# Antibody Fv substitutions against a bacterial MIP18 family-like domain-containing protein

Target sequence: MEERTKEQIWELLRKVHDPELGVNIVDLGLVYDLNWKDEHITVEMTLTTTGCPMHDMIAGGVRHVLLGELGFTSVDVNVVWEPAWQPAMMSEEAKEFLGYC

Starting Fv, with each chain numbered sequentially: VH: EVQLQESGPSLVKPSQTLSLTCSVTGDSITSGFLSWIRKFPGNKLEYMGYIYSDDFTYYHPSLKSRISITRDTSKNQHYLQLSSVTTEDTATYYCANLLLDYWGEGTLVTVSA VL: DIVLTQSPATLSVTPGDSVSLSCRASQSVRNQLHWYQQKSHESPRLLIKYASTSVSGIPSRFSGSGSGTDFTLSINSVETEDFGMYFCQQDDRLPFTFGGGTKLEIK

This is the structural model for those sequences.
């Protein structure tokens, strides 16, 4: 089993983008927590909107980039709405890209 | 309405490469994520693989030596190539989005001498 | 690989009957099991996702239940448009797999 680091998991998660904003979910501040043990990982995250197609598509993307990677054979994505997402949660680079001051 | 449409030759000879195109039209809420699935005679379905953003791909282990899934985002097209085909590759081929909730119409490919 | 075993292979019914279709996984797929309908000359259509979650645009007579290894698709009062093939599919782990299907046909 390959050794995992939090950095490697974050890098995989940066491949997942919000399709409307064109920014990866890590830079958007959508990933609240990561918990892993053995071959299982749980991602706690939120979304910028509550639309059903967007919910499943982004959460599905998170599952697909992790499943079968770094020794994970099982992935859970737990979408939460507390705390509610705010633009302040974005990285400085994402804020500049999207035009926030 | 997202529409997916497969295209390519309907007849391929053994040992040749099967090449199919999936064209995406209409409003899309995906970032170009596509899967390929095939249905054999007798109604057996096989998930062949997918392509995700930035050319992150997955291939079914039984196909990994023969399969290539690629895309051209400027044309809204995705491509399946399956090399060294045999008559056992005769199937209806579908493209679908990553979550498999939008499917193309499917295209029958017959592998025959 | 996770094998999904569907039963019965063929189910002959009269319109108005209520039916249940079974899908059993060779190991737990948690709730990552989805149901599809495929009529002749059509593409598969998603009916139920995550074992029991309804899909927009699908008639309410379709419902799903189960978790782990045993799953059921229920059709309450079958209509003539419902005849065709039904497949279960798991995406809990790679490779993703489909069941062998149940053919629902008119008696």
């Amino acid at each position: 089993m390959e050794e995992r680091t939090k950095e490697q998991i974050w890098e995989l998660l940066r491949k997942v983008h919000d399709p409307e904003l064109g920014v990866n979910i890590v830079d958007l501040g959508l990933v609240y927590d990561l918990n892993w043990k053995d071959e299982h990982i749980t991602v706690e995250m939120t979304l910028t909107t509550t639309g059903c197609p967007m919910h499943d598509m982004i959460a599905g993307g998170v599952r697909h980039v992790l499943l079968g990677e770094l020794g994970f054979t099982s992935v859970d994505v737990n979408v939460v709405w507390e705390p509610a997402w705010q633009p302040a949660m974005m990285s400085e680079e994402a804020k500049e890209f999207l035009g926030y001051c | 309405e997202v529409q997916l449409q497969e295209s390519g030759p309907s007849l391929v000879k053994p040992s040749q490469t099967l090449s199919l195109t999936c064209s995406v039209t209409g409003d899309s809420i995906t970032s170009g994520f596509l899967s390929w699935i095939r249905k054999f005679p007798g109604n057996k379905l096989e998930y062949m693989g997918y392509i995700y953003s930035d050319d992150f791909t997955y291939y079914h282990p039984s196909l990994k030596s023969r399969i290539s899934i690629t895309r051209d985002t400027s044309k809204n097209q995705h491509y399946l190539q399956l090399s060294s085909v045999t008559t056992e590759d005769t199937a209806t081929y579908y493209c679908a989005n990553l979550l498999l909730d939008y499917w193309g119409e499917g295209t029958l490919v017959t592998v025959s001498a | 690989d996770i094998v999904l075993t569907q039963s019965p292979a063929t189910l002959s019914v009269t319109p108005g009957d209520s039916v249940s279709l079974s899908c059993r996984a060779s190991q737990s797929v948690r709730n990552q099991l989805h149901w599809y309908q495929q009529k002749s000359h059509e593409s598969p259509r998603l009916l139920i996702k995550y074992a029991s979650t309804s899909v927009s645009g699908i008639p309410s007579r379709f419902s799903g239940s189960g978790s782990g290894t045993d799953f059921t698709l229920s059709i309450n009062s079958v209509e003539t448009e419902d005849f065709g093939m039904y497949f279960c599919q798991q995406d809990d782990r790679l490779p993703f797999t489909f069941g062998g299907g149940t053919k629902l046909e008119i008696k």

All structures and outcomes here came from computer models, and none was checked by experiment.

## The heavy-chain loops and neighbouring CDR-L3

The first candidate, H:L98V in CDR-H3, was predicted to bind more weakly than the starting design. (H: and L: mark the binder's heavy and light chains; unprefixed residues are the target's.) Both leucine and valine packed against the helical His64, so the contacts alone did not explain the loss. The shorter, β-branched valine may have filled the space less well.

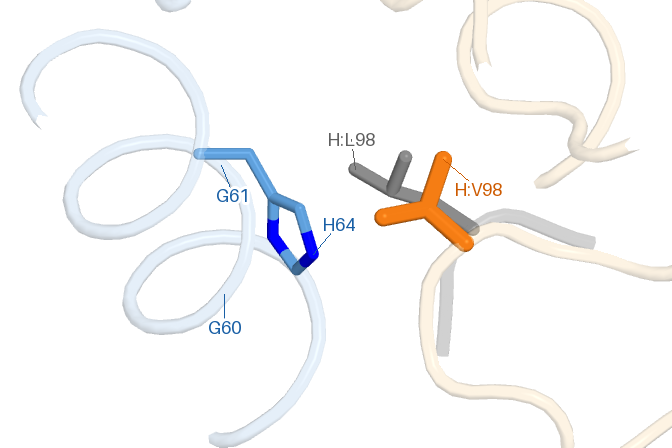
H:L98V beside target Gly60, Gly61 and His64, with the old side chain gray, the new one orange and target residues blue. Here and below, any dashes link polar atoms that lie close in one sampled model; the text goes by what most predictions agree on, which may be fewer bonds.

H:I29L + H:T30V + L:F96T was predicted to bind far more weakly than the start, and the complex could not be modelled confidently. In CDR-H1, H:Ile29 had grazed Pro19, Met54 and Met57, while H:Thr30 had rested on Met57. In CDR-L3, L:Phe96 had covered His64 and Leu67. Losing that ring was a plausible cause, but the three effects could not be separated.

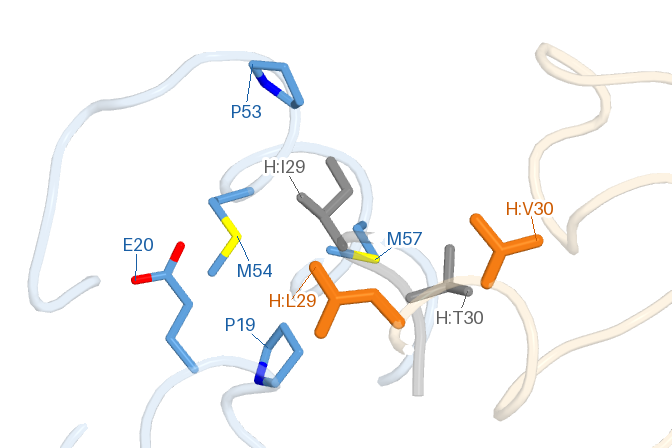
H:I29L and H:T30V, laid onto the earlier pose, near target Pro19, Met54 and Met57.

For H:Y50D + H:F56T + L:L94M, predicted binding was also much weaker, with no reliable pose. H:Tyr50 had packed on His64 and hydrogen-bonded to its backbone, H:Phe56 had lain against Lys15, Val65 and Glu69, and L:Leu94 against Leu67. Exchanging two CDR-H2 rings for small polar groups may have removed too much nonpolar surface.

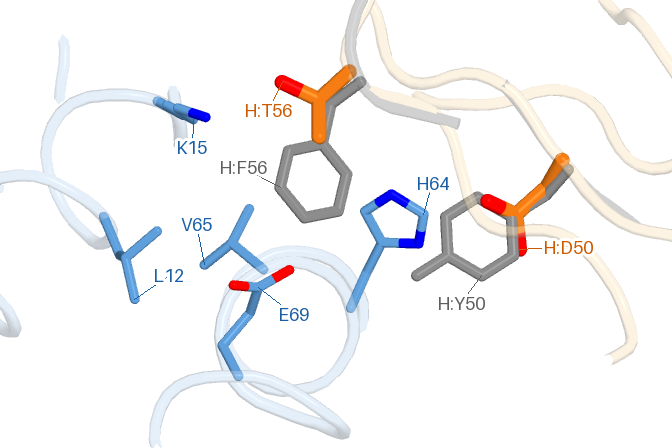
H:F56T and H:Y50D near target Lys15, His64, Val65 and Glu69.

H:F56L alone was predicted to bind more tightly and became the running best. Leucine kept the packing on Lys15 and Val65 but gave up Glu69, and L:Phe96 lost its contact with His64. These losses did not account for the gain. Perhaps a compact hydrophobic group fitted better than a ring against the valine and the lysine's aliphatic stem.

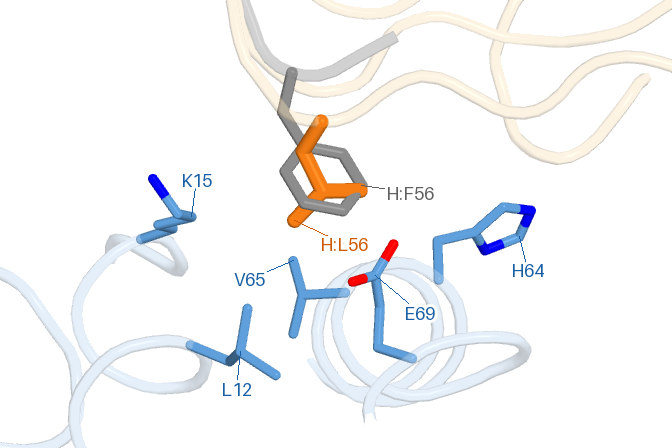
H:F56L among target Leu12, Lys15, His64, Val65 and Glu69.

## Around target Lys15, Arg63 and His64

On this new background, H:L98S was predicted to bind far more weakly. Leucine had packed on His64, whereas the serine candidate had no dependable placement. A small hydroxyl-bearing side chain probably could not replace the leucine's nonpolar bulk.

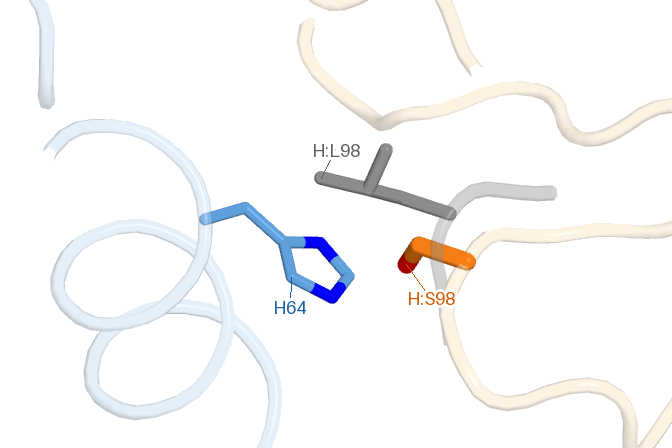
H:L98S beside target His64.

H:T30I + H:Y52F + L:L94Y gave much weaker predicted binding than the running best, again without a trustworthy pose. The original residues had contacted Met57 (H:Thr30), Lys15, Val16, Gly61 and Val65 (H:Tyr52), and Leu67 (L:Leu94). The candidate removed two hydroxyls and added bulk at two sites, so either lost polar interactions or crowding could have contributed.

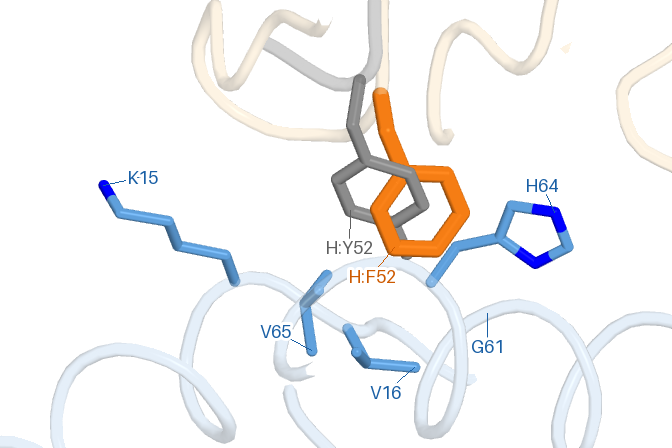
H:Y52F near target Lys15, Val16, Gly61, His64 and Val65.

With H:S53Y in CDR-H2, the Fv was predicted to bind far more weakly. Serine had only brushed Lys15. Tyrosine reached His17, and L:Phe96 regained His64, but H:Thr30 left Met57 and L:Arg30 lost a hydrogen bond to Ser74. Changes in both chains suggested that the large ring had shifted the whole Fv.

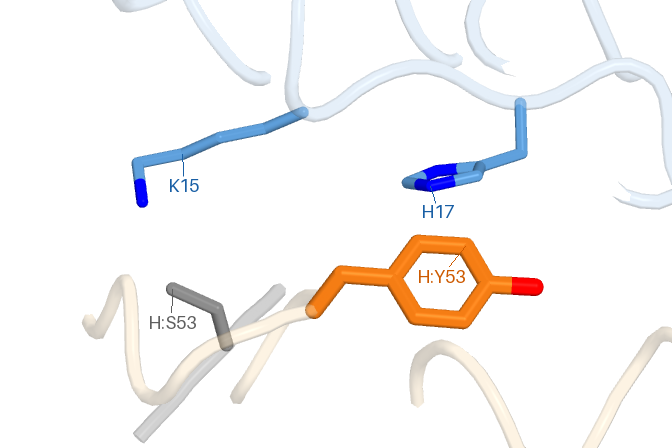
H:S53Y near target Lys15 and His17.

H:L98P was likewise predicted to bind much more weakly than the running best. Proline scarcely reached His64, against which H:Phe33 now packed. Proline is nonpolar but short, and it constrains the backbone, so it may have both left a gap and bent CDR-H3.

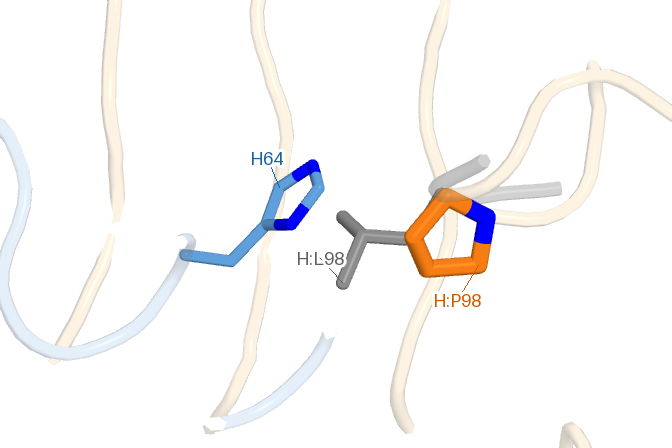
H:L98P beside target His64.

In CDR-L3, L:D91L led to far weaker predicted binding and an unresolved pose. Aspartate had hydrogen-bonded to Arg63 through its backbone, which leucine could in principle also do. The loss therefore pointed to the side chain: a carboxylate probably suited the positively charged arginine better than a hydrocarbon did.

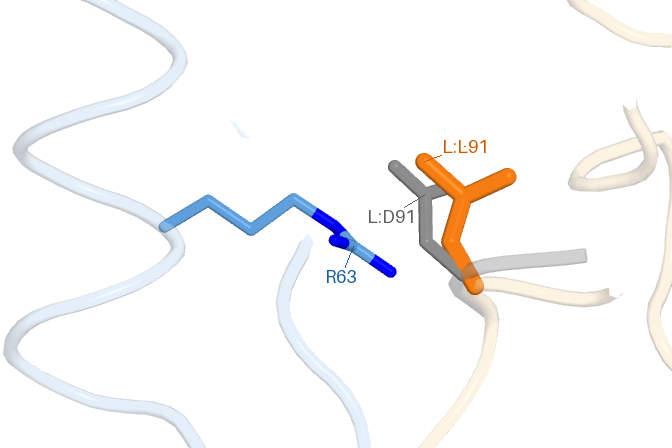
L:D91L beside target Arg63.

H:L98N was predicted to bind far more weakly. Leucine's packing on His64 gave way to glancing contacts with Met57, Gly60, Gly61 and His64. H:Tyr50 gained a hydrogen bond to the Leu67 backbone and L:Phe96 touched His64 again, while H:Ile29 lost Pro19. Asparagine resembles leucine in shape but is polar. Together with valine, serine and proline, it suggested that this site needed both hydrophobicity and reach.

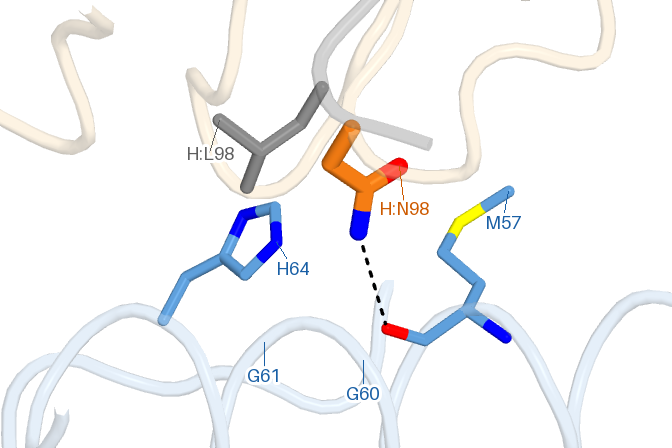
H:L98N near target Met57, Gly60, Gly61 and His64.

The combination H:Y52A + L:D91Y + L:F96W was predicted to bind much more weakly and could not be placed with confidence. It removed the H:Tyr52 ring from Lys15, Val16, Gly61 and Val65, took away the acid beside Arg63, and enlarged the ring on Leu67. Any of these might have hurt, though losing L:Asp91 had already been costly on its own.

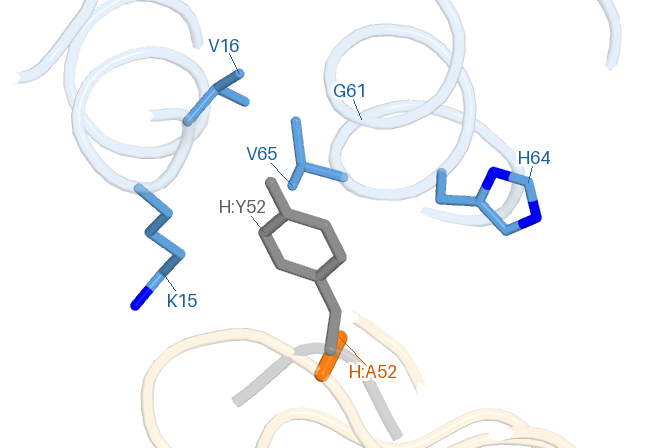
H:Y52A, laid onto the earlier pose, near target Lys15, Val16, Gly61, His64 and Val65.

## The light-chain loops and the heavy-chain rim

L:Q32Y in CDR-L1 was predicted to bind more tightly and joined H:F56L in the running best. Glutamine had made only slight contact with Arg63. Tyrosine packed against that helical arginine and hydrogen-bonded to Asp76 on a strand. An aromatic face suits arginine's flat, charged group and a hydroxyl suits a carboxylate, so one side chain seemed to serve both neighbours.

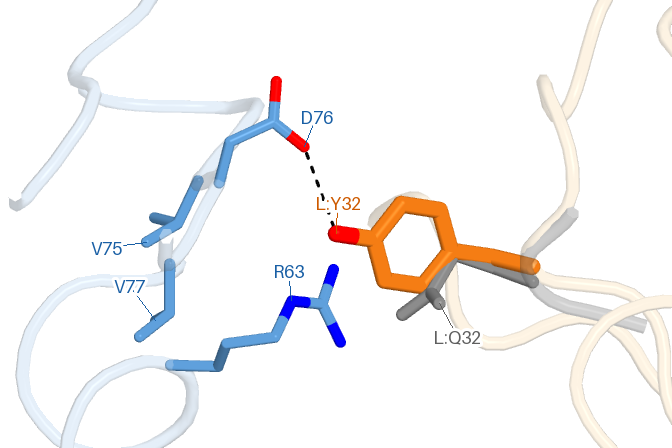
L:Q32Y near target Arg63, Val75, Asp76 and Val77.

Adding H:S31R + H:Y50Q + H:L100Y produced tighter predicted binding, and all three were carried forward. Neither H:Ser31 nor H:Leu100 had held a steady target contact. Now H:Arg31 in CDR-H1 packed on the loop residues His17 and Gly22 and hydrogen-bonded to the Gly22 backbone, while H:Tyr100 in CDR-H3 covered Pro19, Met54 and Met57. H:Gln50 only grazed His64, giving up the tyrosine's packing and hydrogen bond.

Nearby, H:Phe33 gained Lys15, Val16 and Gly61, while H:Ile29 lost both methionines and H:Tyr52 lost Lys15. The longer side chains plausibly helped by reaching more of the target, but no substitution could be credited individually.

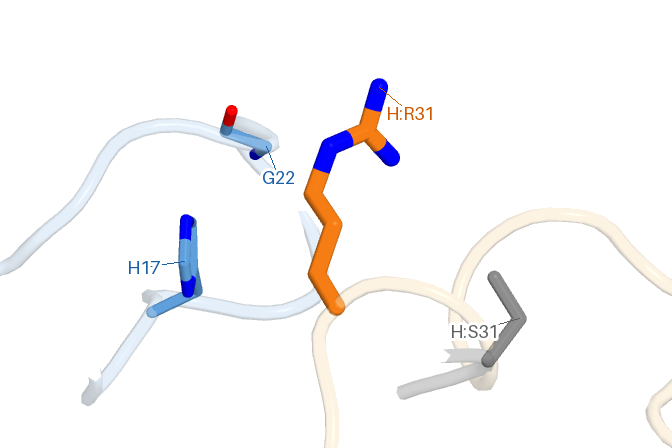
H:S31R near target His17 and Gly22, with the old binder laid onto the new pose.

Against that running best, L:F96V was predicted to bind more weakly. Phenylalanine had packed on His64 and Leu67, whereas valine held no consistent contact. L:Asp92 gained a backbone hydrogen bond to Arg63, but H:Arg31 lost its bond to Gly22, and H:Phe33 lost Lys15 and Val16. Valine seemed too short, and its effect appeared to spread to the heavy chain.

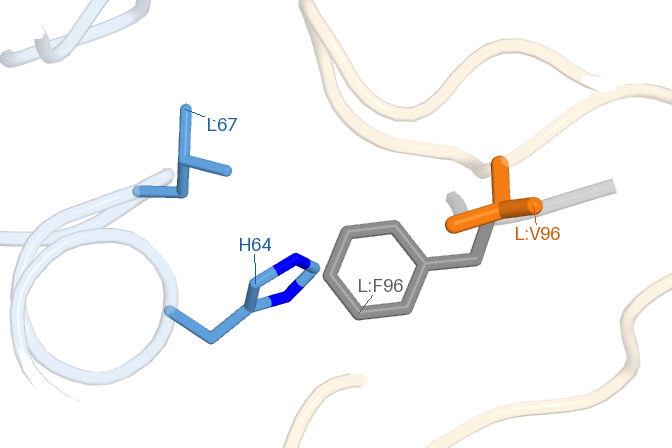
L:F96V near target His64 and Leu67.

Predicted binding was also weaker with L:Y32W. Tryptophan still packed on Arg63 but made no hydrogen bond to Asp76. The bond from H:Arg31 to Gly22 went too, as did the packing of H:Phe33 on Val16 and L:Lys49 on Asp56. Tyrosine's advantage probably lay in its well-placed hydroxyl and smaller ring.

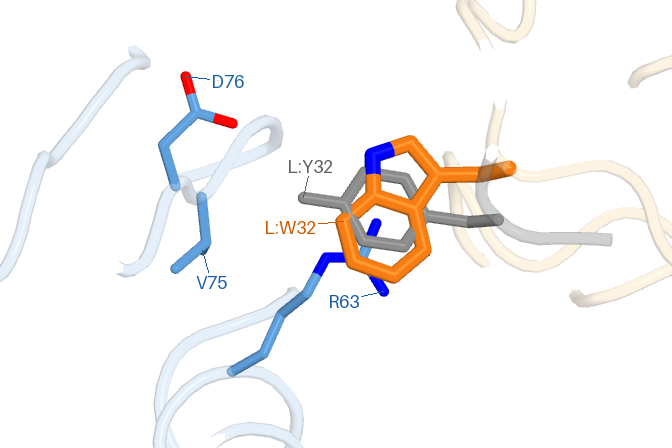
L:Y32W near target Arg63, Val75 and Asp76.

H:S28N + L:Y32R + L:D91N was predicted to bind far more weakly, and its pose was uncertain. H:Ser28 had merely skimmed Pro19, but L:Tyr32 had linked Arg63 and Asp76. In the running best, L:Asp91 had formed a salt bridge and a backbone hydrogen bond with Arg63, plus a hydrogen bond to His64. Adding a positive charge and removing a negative one beside Arg63 may have caused repulsion, although neither substitution was tried alone.

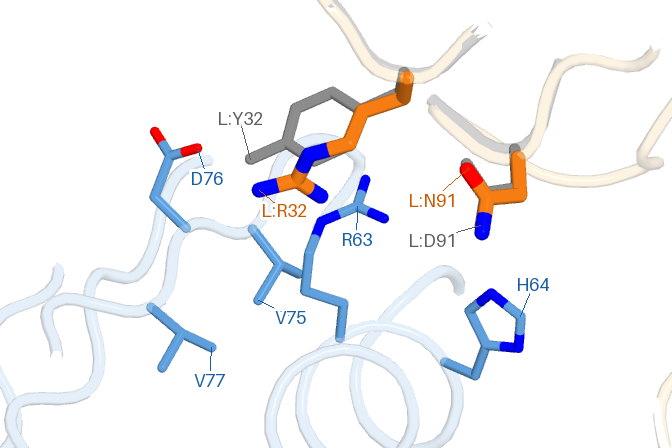
L:Y32R and L:D91N, laid onto the earlier pose, near target Arg63, His64 and Asp76.

## What the target wants from a binder

The best design overall carried H:S31R + H:Y50Q + H:F56L + H:L100Y + L:Q32Y. It was predicted to bind far more tightly than the start, with a confidently modelled interface.

Final sequences: VH: EVQLQESGPSLVKPSQTLSLTCSVTGDSITRGFLSWIRKFPGNKLEYMGQIYSDDLTYYHPSLKSRISITRDTSKNQHYLQLSSVTTEDTATYYCANLLYDYWGEGTLVTVSA VL: DIVLTQSPATLSVTPGDSVSLSCRASQSVRNYLHWYQQKSHESPRLLIKYASTSVSGIPSRFSGSGSGTDFTLSINSVETEDFGMYFCQQDDRLPFTFGGGTKLEIK

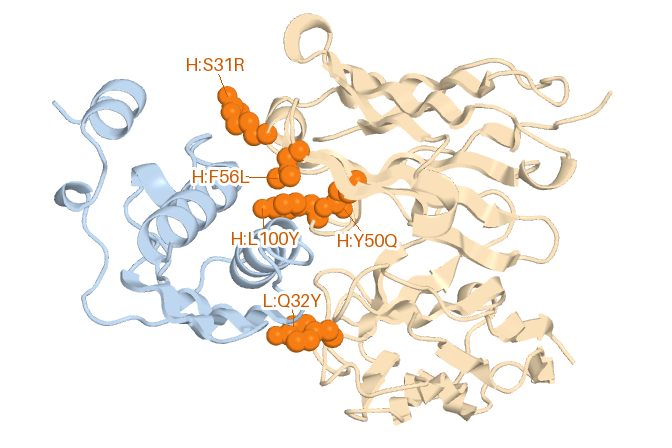
The whole final complex, with the target pale blue, the binder pale orange and side chains that differ from the start as orange spheres.

The predictions favored aromatic and aliphatic cover around His64, supplied by H:Phe33, H:Tyr52, H:Leu99 and L:Phe96, with L:Leu94 and L:Phe96 on Leu67. H:Leu98 outperformed every replacement tried, although it was not among the final design's main contacts. At Arg63, the models preferred the acid L:Asp91 and the ring of L:Tyr32, whose hydroxyl also reached Asp76.

Around Lys15, they favored a compact hydrophobic H:Leu56 and a small H:Ser53, which hydrogen-bonded to the lysine in the final model. Salt bridges joined H:Asp55 to Lys15, L:Arg30 to Asp76 and framework L:Lys49 to Asp56, though none was probed by substitution. The long H:Arg31 by Gly22 and aromatic H:Tyr100 over Pro19, Met54 and Met57 were supported only as a set with H:Gln50.

The predictions argued against shorter or polar residues at H:98, a bulky ring at H:53, a small side chain at L:96, tryptophan at L:32, and removing the negative charge at L:91.